A loop phenylalanine, with a leucine beside it, lies at the heart of this site on a T9SS type A sorting domain-containing protein from Chitinophaga. The binder is a helical minibinder of 91 residues.

Target sequence: MNFQIQGNNEKGYELIVYNFLGKKMDHLKNLNSKNELILDNYYPGIYIFQLRDKVTGGLIESGKFNVVK

Starting binder: SFSAEVERLNRLYERIYEKLRRVENRRLKERLSRNLSRFEEEFSNALLKASRNGSPDDEEELLRLLRRIMREFERYERELERAFRRFRRLQ

The predicted pose of the binder on its target:
Amino acid sequence: MNFQIQGNNEKGYELIVYNFLGKKMDHLKNLNSKNELILDNYYPGIYIFQLRDKVTGGLIESGKFNVVK
Amino acid sequence: SFSAEVERLNRLYERIYEKLRRVENRRLKERLSRNLSRFEEEFSNALLKASRNGSPDDEEELLRLLRRIMREFERYERELERAFRRFRRLQ
């Protein structure tokens, strides 16, 4: 899955992905304007992402996405 | 601990998912899959809300939610087992 980060602050951000039961699936510590999340080991279903500031740990954005296989 | 509870819940979910995948009756499988999807929607929304609010009360609420989810999934697994037994008797 490919995704883009709006604005110019992506280098200060990290992405964490959880399944719907709170298990951490991925942690992308180095983001660019265009990024890829590898979903090969994901069950179909709902997942949650968190975009966080690397320095403060503050939440910038969170949301849901579906994996369909 | 919170981590231990999450691990247990994920193992239970994997068992349920694998059993559901093996259901052969198509109407039954669709009905049970819809029930699981409702659980997924409910719990993902609660988790998303907690991640956005970030308060200490949210952690306690998440733990209560995880324990409730555990009971619901155990109940759901028993329903699957009953459905398998009924299917076998009809064959």
């Amino acid at each position: 899955m490919n995704f883009q980060i709006q604005g110019n602050n992506e280098k200060g951000y990290e992405l964490i992905v959880y399944n719907f039961l709170g298990k951490k699936m991925d942690h992308l510590k180095n983001l660019n304007s265009k990024n890829e999340l590898i979903l090969d080991n994901y069950y179909p279903g709902i997942y949650i992402f968190q975009l966080r500031d690397k320095v403060t740990g503050g939440l910038i954005e969170s949301g849901k996405f579906n994996v369909v296989k | 601990s919170f981590s231990a509870e999450v691990e247990r819940l994920n193992r239970l979910y994997e068992r349920i998912y694998e059993k559901l995948r093996r259901v052969e009756n198509r109407r039954l499988k669709e009905r049970l899959s819809r029930n699981l999807s409702r659980f997924e929607e409910e719990f993902s929304n609660a988790l998303l809300k907690a991640s956005r609010n970030g308060s200490p009360d949210d952690e306690e609420e998440l733990l209560r939610l995880l324990r409730r989810i555990m009971r619901e999934f155990e109940r759901y697994e028993r329903e699957l087992e009953r459905a398998f037994r009924r299917f076998r008797r009809l064959q």

All structures and binding outcomes here are computed predictions, not measurements.

## Step 1: Ser44Thr

Ser44, on the binder's second helix, rests against target Ile46. How does Ser44Thr fare compared with the starting design?

It is predicted to fare worse and is dropped. No reliable pose emerges; perhaps threonine's extra methyl group lacks room.

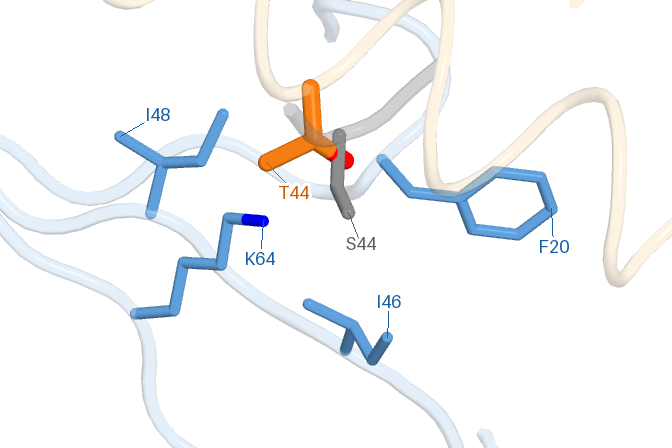
Ser44Thr, with the old side chain gray, the new one orange, and target Phe20, Ile46, Ile48 and Lys64 blue. In every panel, a dashed line is a polar contact in that particular model; the text follows the consensus of the predictions, so the two can differ.

## Step 2: Val6Ala

Val6, on the binder's first helix, touches target Gly22. Does Val6Ala hurt binding?

No, predicted binding is essentially unchanged. Alanine only grazes target Leu21, but hydrogen bonds appear elsewhere and may compensate. Valine stays.

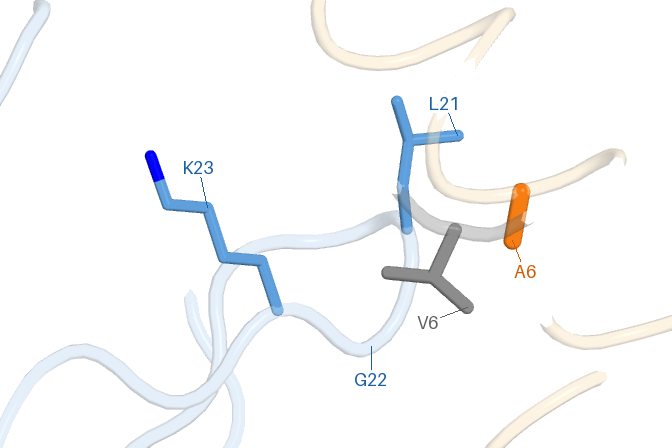
Val6Ala beside target Leu21, Gly22 and Lys23.

## Step 3: Glu40Tyr

Binder Glu40, on helix 2, lies against target Phe20. Could Glu40Tyr boost binding?

No, it is expected to reduce binding and is discarded. The variant cannot be placed with confidence, possibly because a rigid ring fits poorly here.

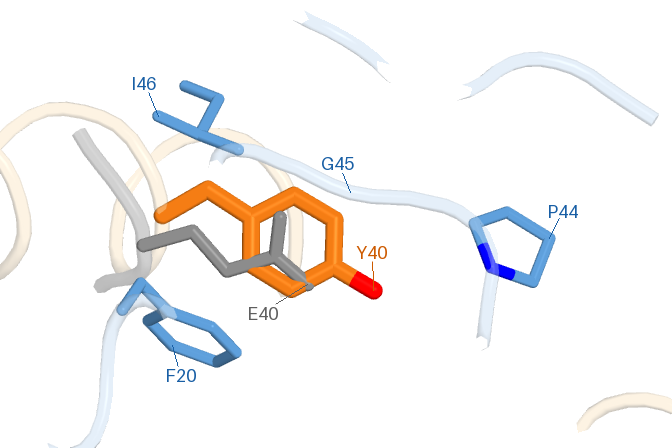
Glu40Tyr with target Phe20, Pro44, Gly45 and Ile46.

## Step 4: Leu48Gln

Binder Leu48, on helix 2, covers target strand residues Ile48, Ser62, Gly63 and Lys64. If Leu48Gln is introduced, is binding predicted to drop?

Yes, so leucine stays. The pose becomes uncertain, suggesting that a polar amide suits this patch less than a hydrocarbon does.

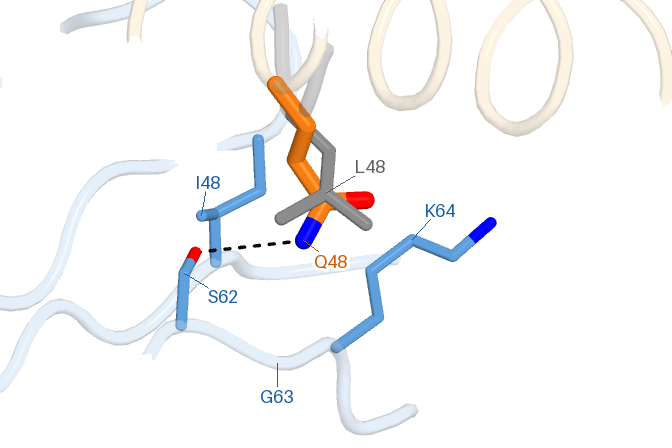
Leu48Gln with target Ile48, Ser62, Gly63 and Lys64.

## Step 5: Tyr13Phe

Binder Tyr13, on helix 1, meets target Phe20 and Leu21. Is binding gained or reduced with Tyr13Phe?

Neither, by prediction. Phenylalanine keeps both contacts and adds target Tyr43, so the hydroxyl seems dispensable. The change is not kept.

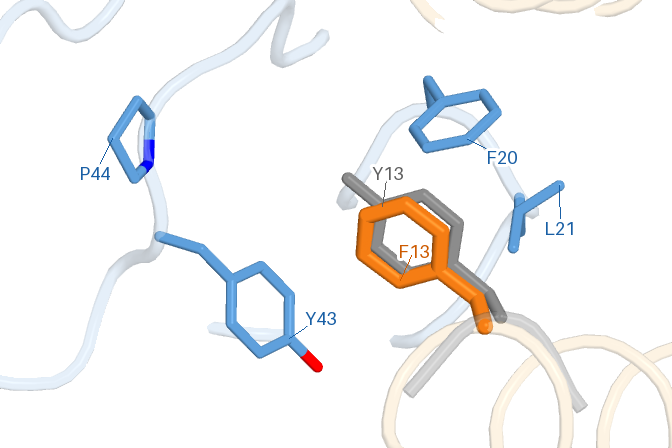
Tyr13Phe among target Phe20, Leu21, Tyr43 and Pro44.

## Step 6: Leu48Ala

Leu48Ala shortens the binder side chain spanning target Ile48 and Ser62 through Lys64. How does it affect the favorability of binding?

Computed favorability falls sharply, and the change is dropped. There is no dependable pose, but alanine probably leaves the patch uncovered.

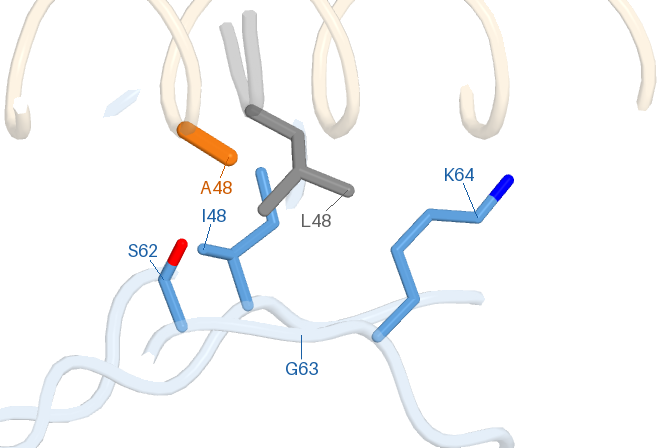
Leu48Ala laid onto the earlier design's pose, with target Ile48, Ser62, Gly63 and Lys64.

## Step 7: Glu14Val

Binder Glu14, on helix 1, leans on target Tyr43. How does Glu14Val compare with the best design so far, still the original?

It is predicted to fare about equally and is not adopted. Valine also touches Tyr43, so that contact apparently needs no charge.

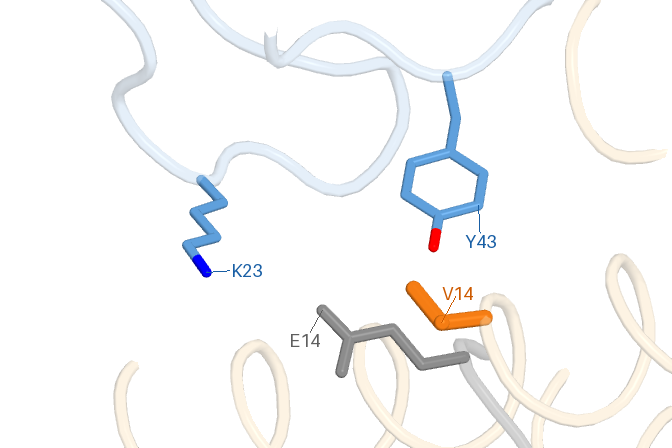
Glu14Val near target Lys23 and Tyr43.

## Step 8: Ser51Met

Binder Ser51, on helix 2, scarcely reaches target Gln50, Arg52, Leu59 and Ser62. Does Ser51Met hurt binding?

No, it helps predicted binding greatly, giving the best design so far. Methionine settles against target Tyr18 and Gln50, its long nonpolar chain probably filling space that serine leaves empty. Binder Glu40 also gains a hydrogen bond to the target's Ile46 backbone, and binder Ser44 one to target Lys64.

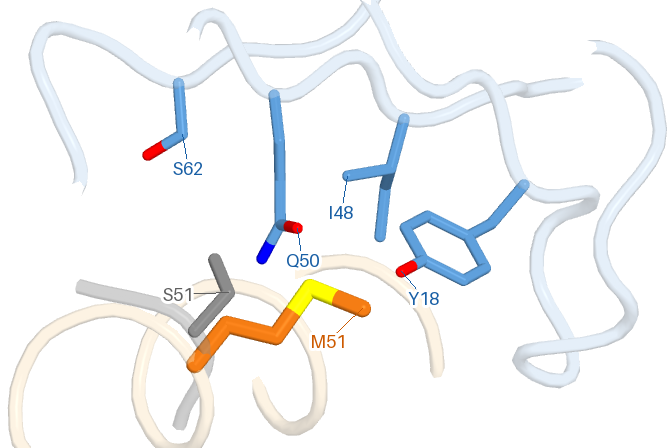
Ser51Met with target Tyr18, Ile48, Gln50 and Ser62.

## Step 9: Leu48Ala alongside Met51

Binder Leu48 still covers target Ile48 and Ser62 through Lys64. Could Leu48Ala boost binding now that Met51 is present?

No, modelled binding is much reduced, and leucine remains. Alanine just brushes Ile48, while binder Ser44 and Arg52 lose their hydrogen bonds to target Lys64 and Ser62, respectively. Methionine apparently cannot make up for leucine's packing.

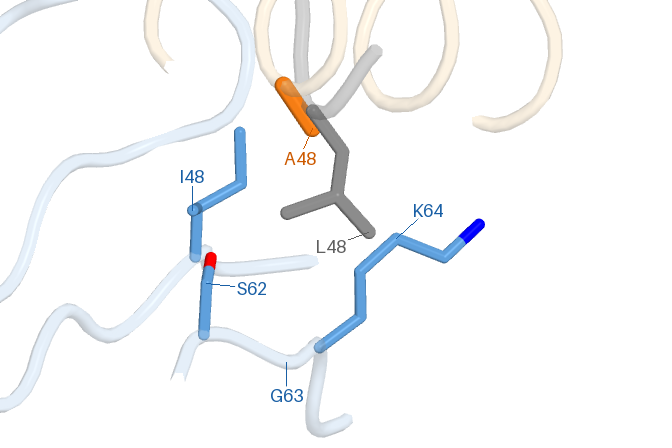
Leu48Ala opposite target Ile48, Ser62, Gly63 and Lys64.

## Step 10: Asn10Gln

Binder Asn10, on helix 1, hydrogen-bonds to target Asn19 and touches Lys23. Assuming Asn10Gln is made, is binding predicted to drop?

No, it is predicted to stay level. The longer amide preserves both contacts and adds target Leu21, suggesting that either length fits. Asparagine stays.

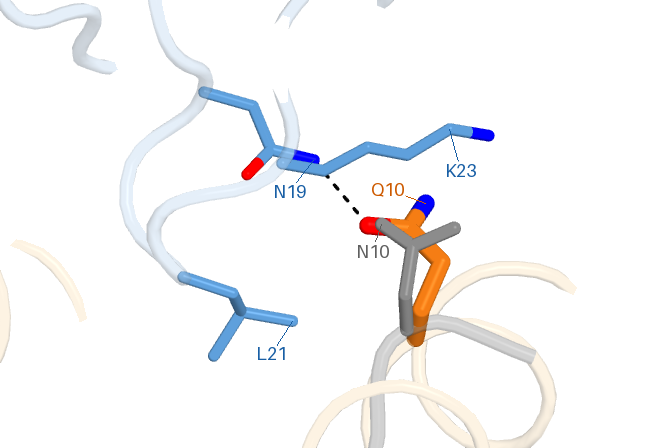
Asn10Gln beside target Asn19, Leu21 and Lys23.

## Step 11: Met51Glu

Binder Met51 sits against target Tyr18 and Gln50. Is binding gained or reduced with Met51Glu?

Predicted binding is greatly reduced, so methionine stays. Glutamate hydrogen-bonds to target Gln50 and Ser62 and touches Leu59, but leaves Tyr18. Those bonds probably cannot repay the lost nonpolar contact and the cost of partly burying a charge.

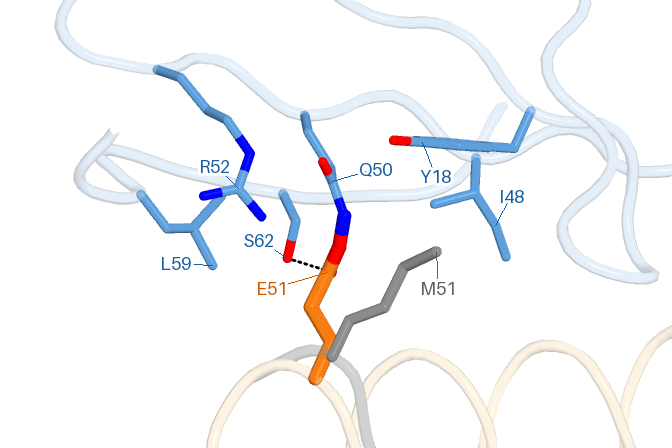
Met51Glu among target Tyr18, Gln50, Leu59 and Ser62.

## Step 12: Glu40Asp

Binder Glu40 now touches target Phe20 and hydrogen-bonds to the Ile46 backbone. What does Glu40Asp do to the favorability of binding?

It goes down in the prediction, and the change is discarded. Aspartate contacts both residues but lacks the backbone bond. Since the charge is the same, glutamate's reach seems to matter.

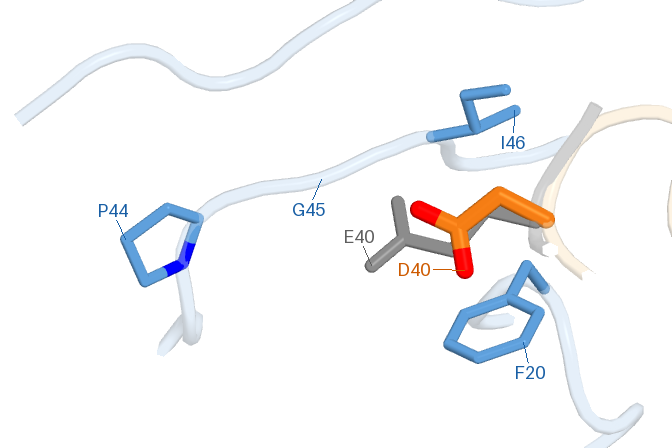
Glu40Asp with target Phe20, Pro44, Gly45 and Ile46.

## Step 13: Ser44Asp

Binder Ser44 hydrogen-bonds to target Lys64. How does Ser44Asp fare against the best design so far?

It is predicted to fare far worse and is dropped. Although aspartate could in principle pair with lysine, no trustworthy pose results. Together with the threonine result, this suggests a tight spot that favors a small, uncharged residue.

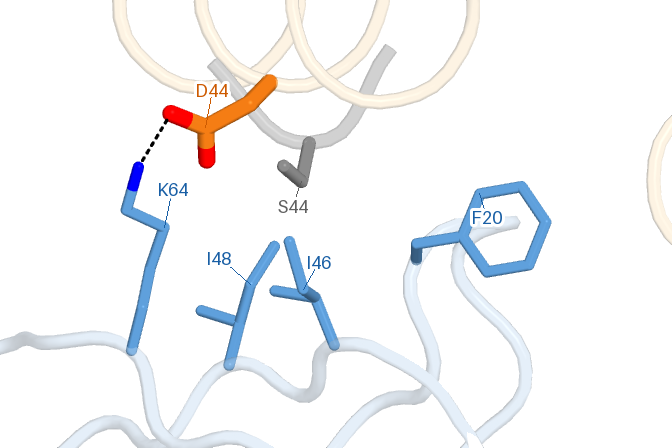
Ser44Asp with target Phe20, Ile46, Ile48 and Lys64.

## Step 14: Asn45Asp

Binder Asn45, on helix 2, also hydrogen-bonds to target Lys64. Does Asn45Asp hurt binding?

No, computed binding is essentially unchanged. A salt bridge replaces the hydrogen bond, perhaps an even trade once competition from water is considered. Asparagine is retained.

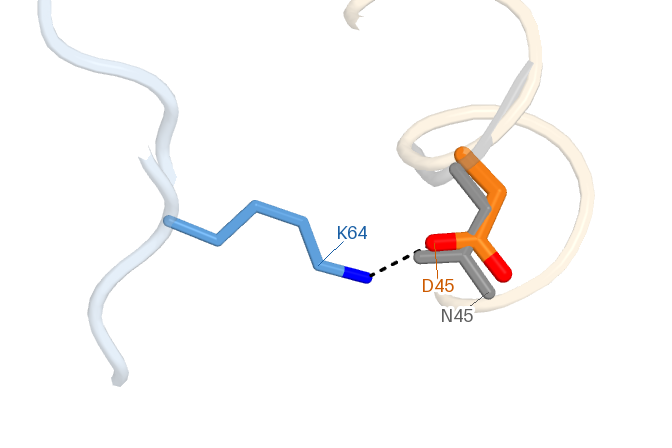
Asn45Asp beside target Lys64.

## Step 15: Tyr17Val

Binder Tyr17, on helix 1, lies against target Tyr43 and Pro44. Could Tyr17Val strengthen binding?

No, it is expected to weaken binding and is not kept. Valine hardly reaches Tyr43, and binder Glu18 and Glu40 lose their hydrogen bonds to target Tyr43 and the Ile46 backbone. The large ring may steady this edge of the interface.

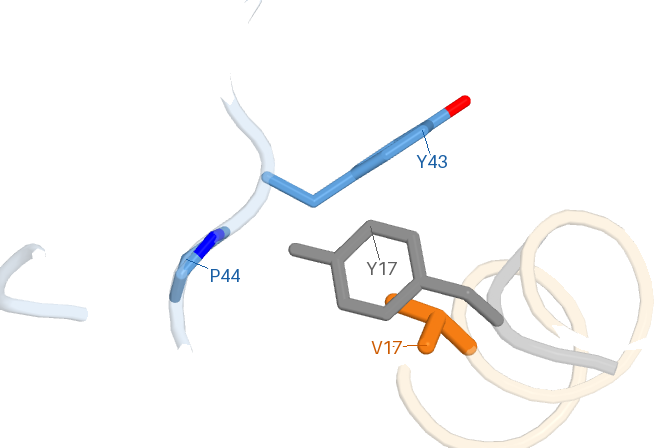
Tyr17Val near target Tyr43 and Pro44.

## Step 16: Met51Asn

Suppose Met51Asn replaces the binder methionine resting on target Tyr18 and Gln50. Is binding predicted to drop?

Yes, steeply, and methionine stays. The variant has no convincing pose. Serine, glutamate and asparagine all trail methionine, which points to a need for both length and nonpolar character.

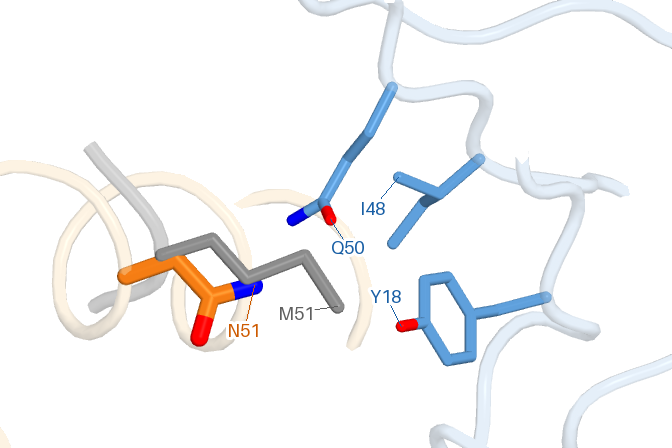
Met51Asn with target Tyr18, Ile48 and Gln50.

## Step 17: Phe43Arg

Binder Phe43, on helix 2, contacts target Phe20 and Leu21. Is binding gained or reduced with Phe43Arg?

A gain is predicted, and the change is kept. Arginine still lies against both residues and also hydrogen-bonds to their backbone, probably because it combines a hydrocarbon stem with a tip rich in donors. Elsewhere, binder Val6, Tyr13 and Met51 gain contacts with target Lys23, Tyr43 and Ile48, respectively.

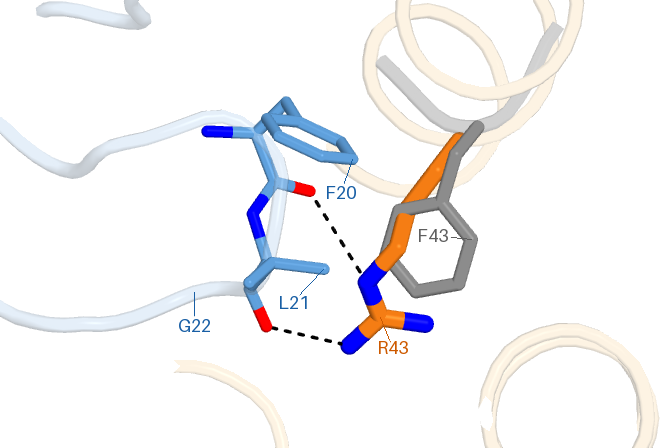
Phe43Arg beside target Phe20, Leu21 and Gly22.

## What the target wants

The best design overall carries Ser51Met+Phe43Arg and is predicted to bind far better than the start.

Its sequence: SFSAEVERLNRLYERIYEKLRRVENRRLKERLSRNLSRFEEERSNALLKAMRNGSPDDEEELLRLLRRIMREFERYERELERAFRRFRRLQ

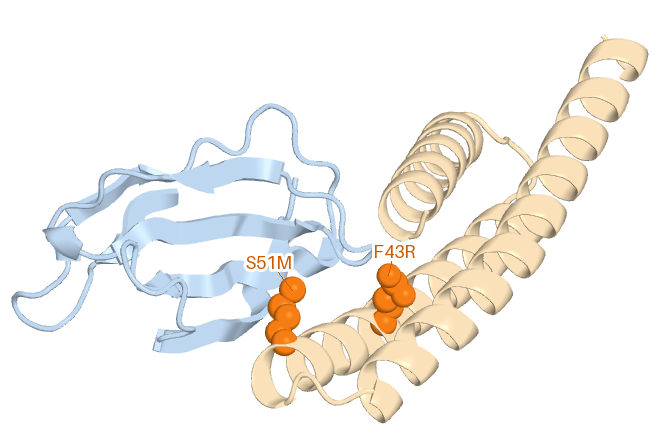
The whole final complex, with the target pale blue, the binder pale orange, and the Ser51Met+Phe43Arg side chains as orange spheres.

The predictions favor substantial nonpolar side chains where binder helix 2 crosses the target's strands: Leu48 over target Ile48 and Ser62 through Lys64, and Met51 against target Tyr18, Ile48 and Gln50. They also favor side chains long enough to bond with the target's backbone, namely binder Arg43 at Phe20 and Leu21, and binder Glu40 at Ile46. On helix 1, the ring of Tyr17 is preferred against target Tyr43 and Pro44.

Binder positions 6, 10, 13, 14 and 45 tolerate the changes tried, with no predicted gain. The predictions argue against short or polar replacements at binder positions 48 and 51, aspartate or tyrosine at 40, valine at 17, and enlarging Ser44 to threonine or aspartate.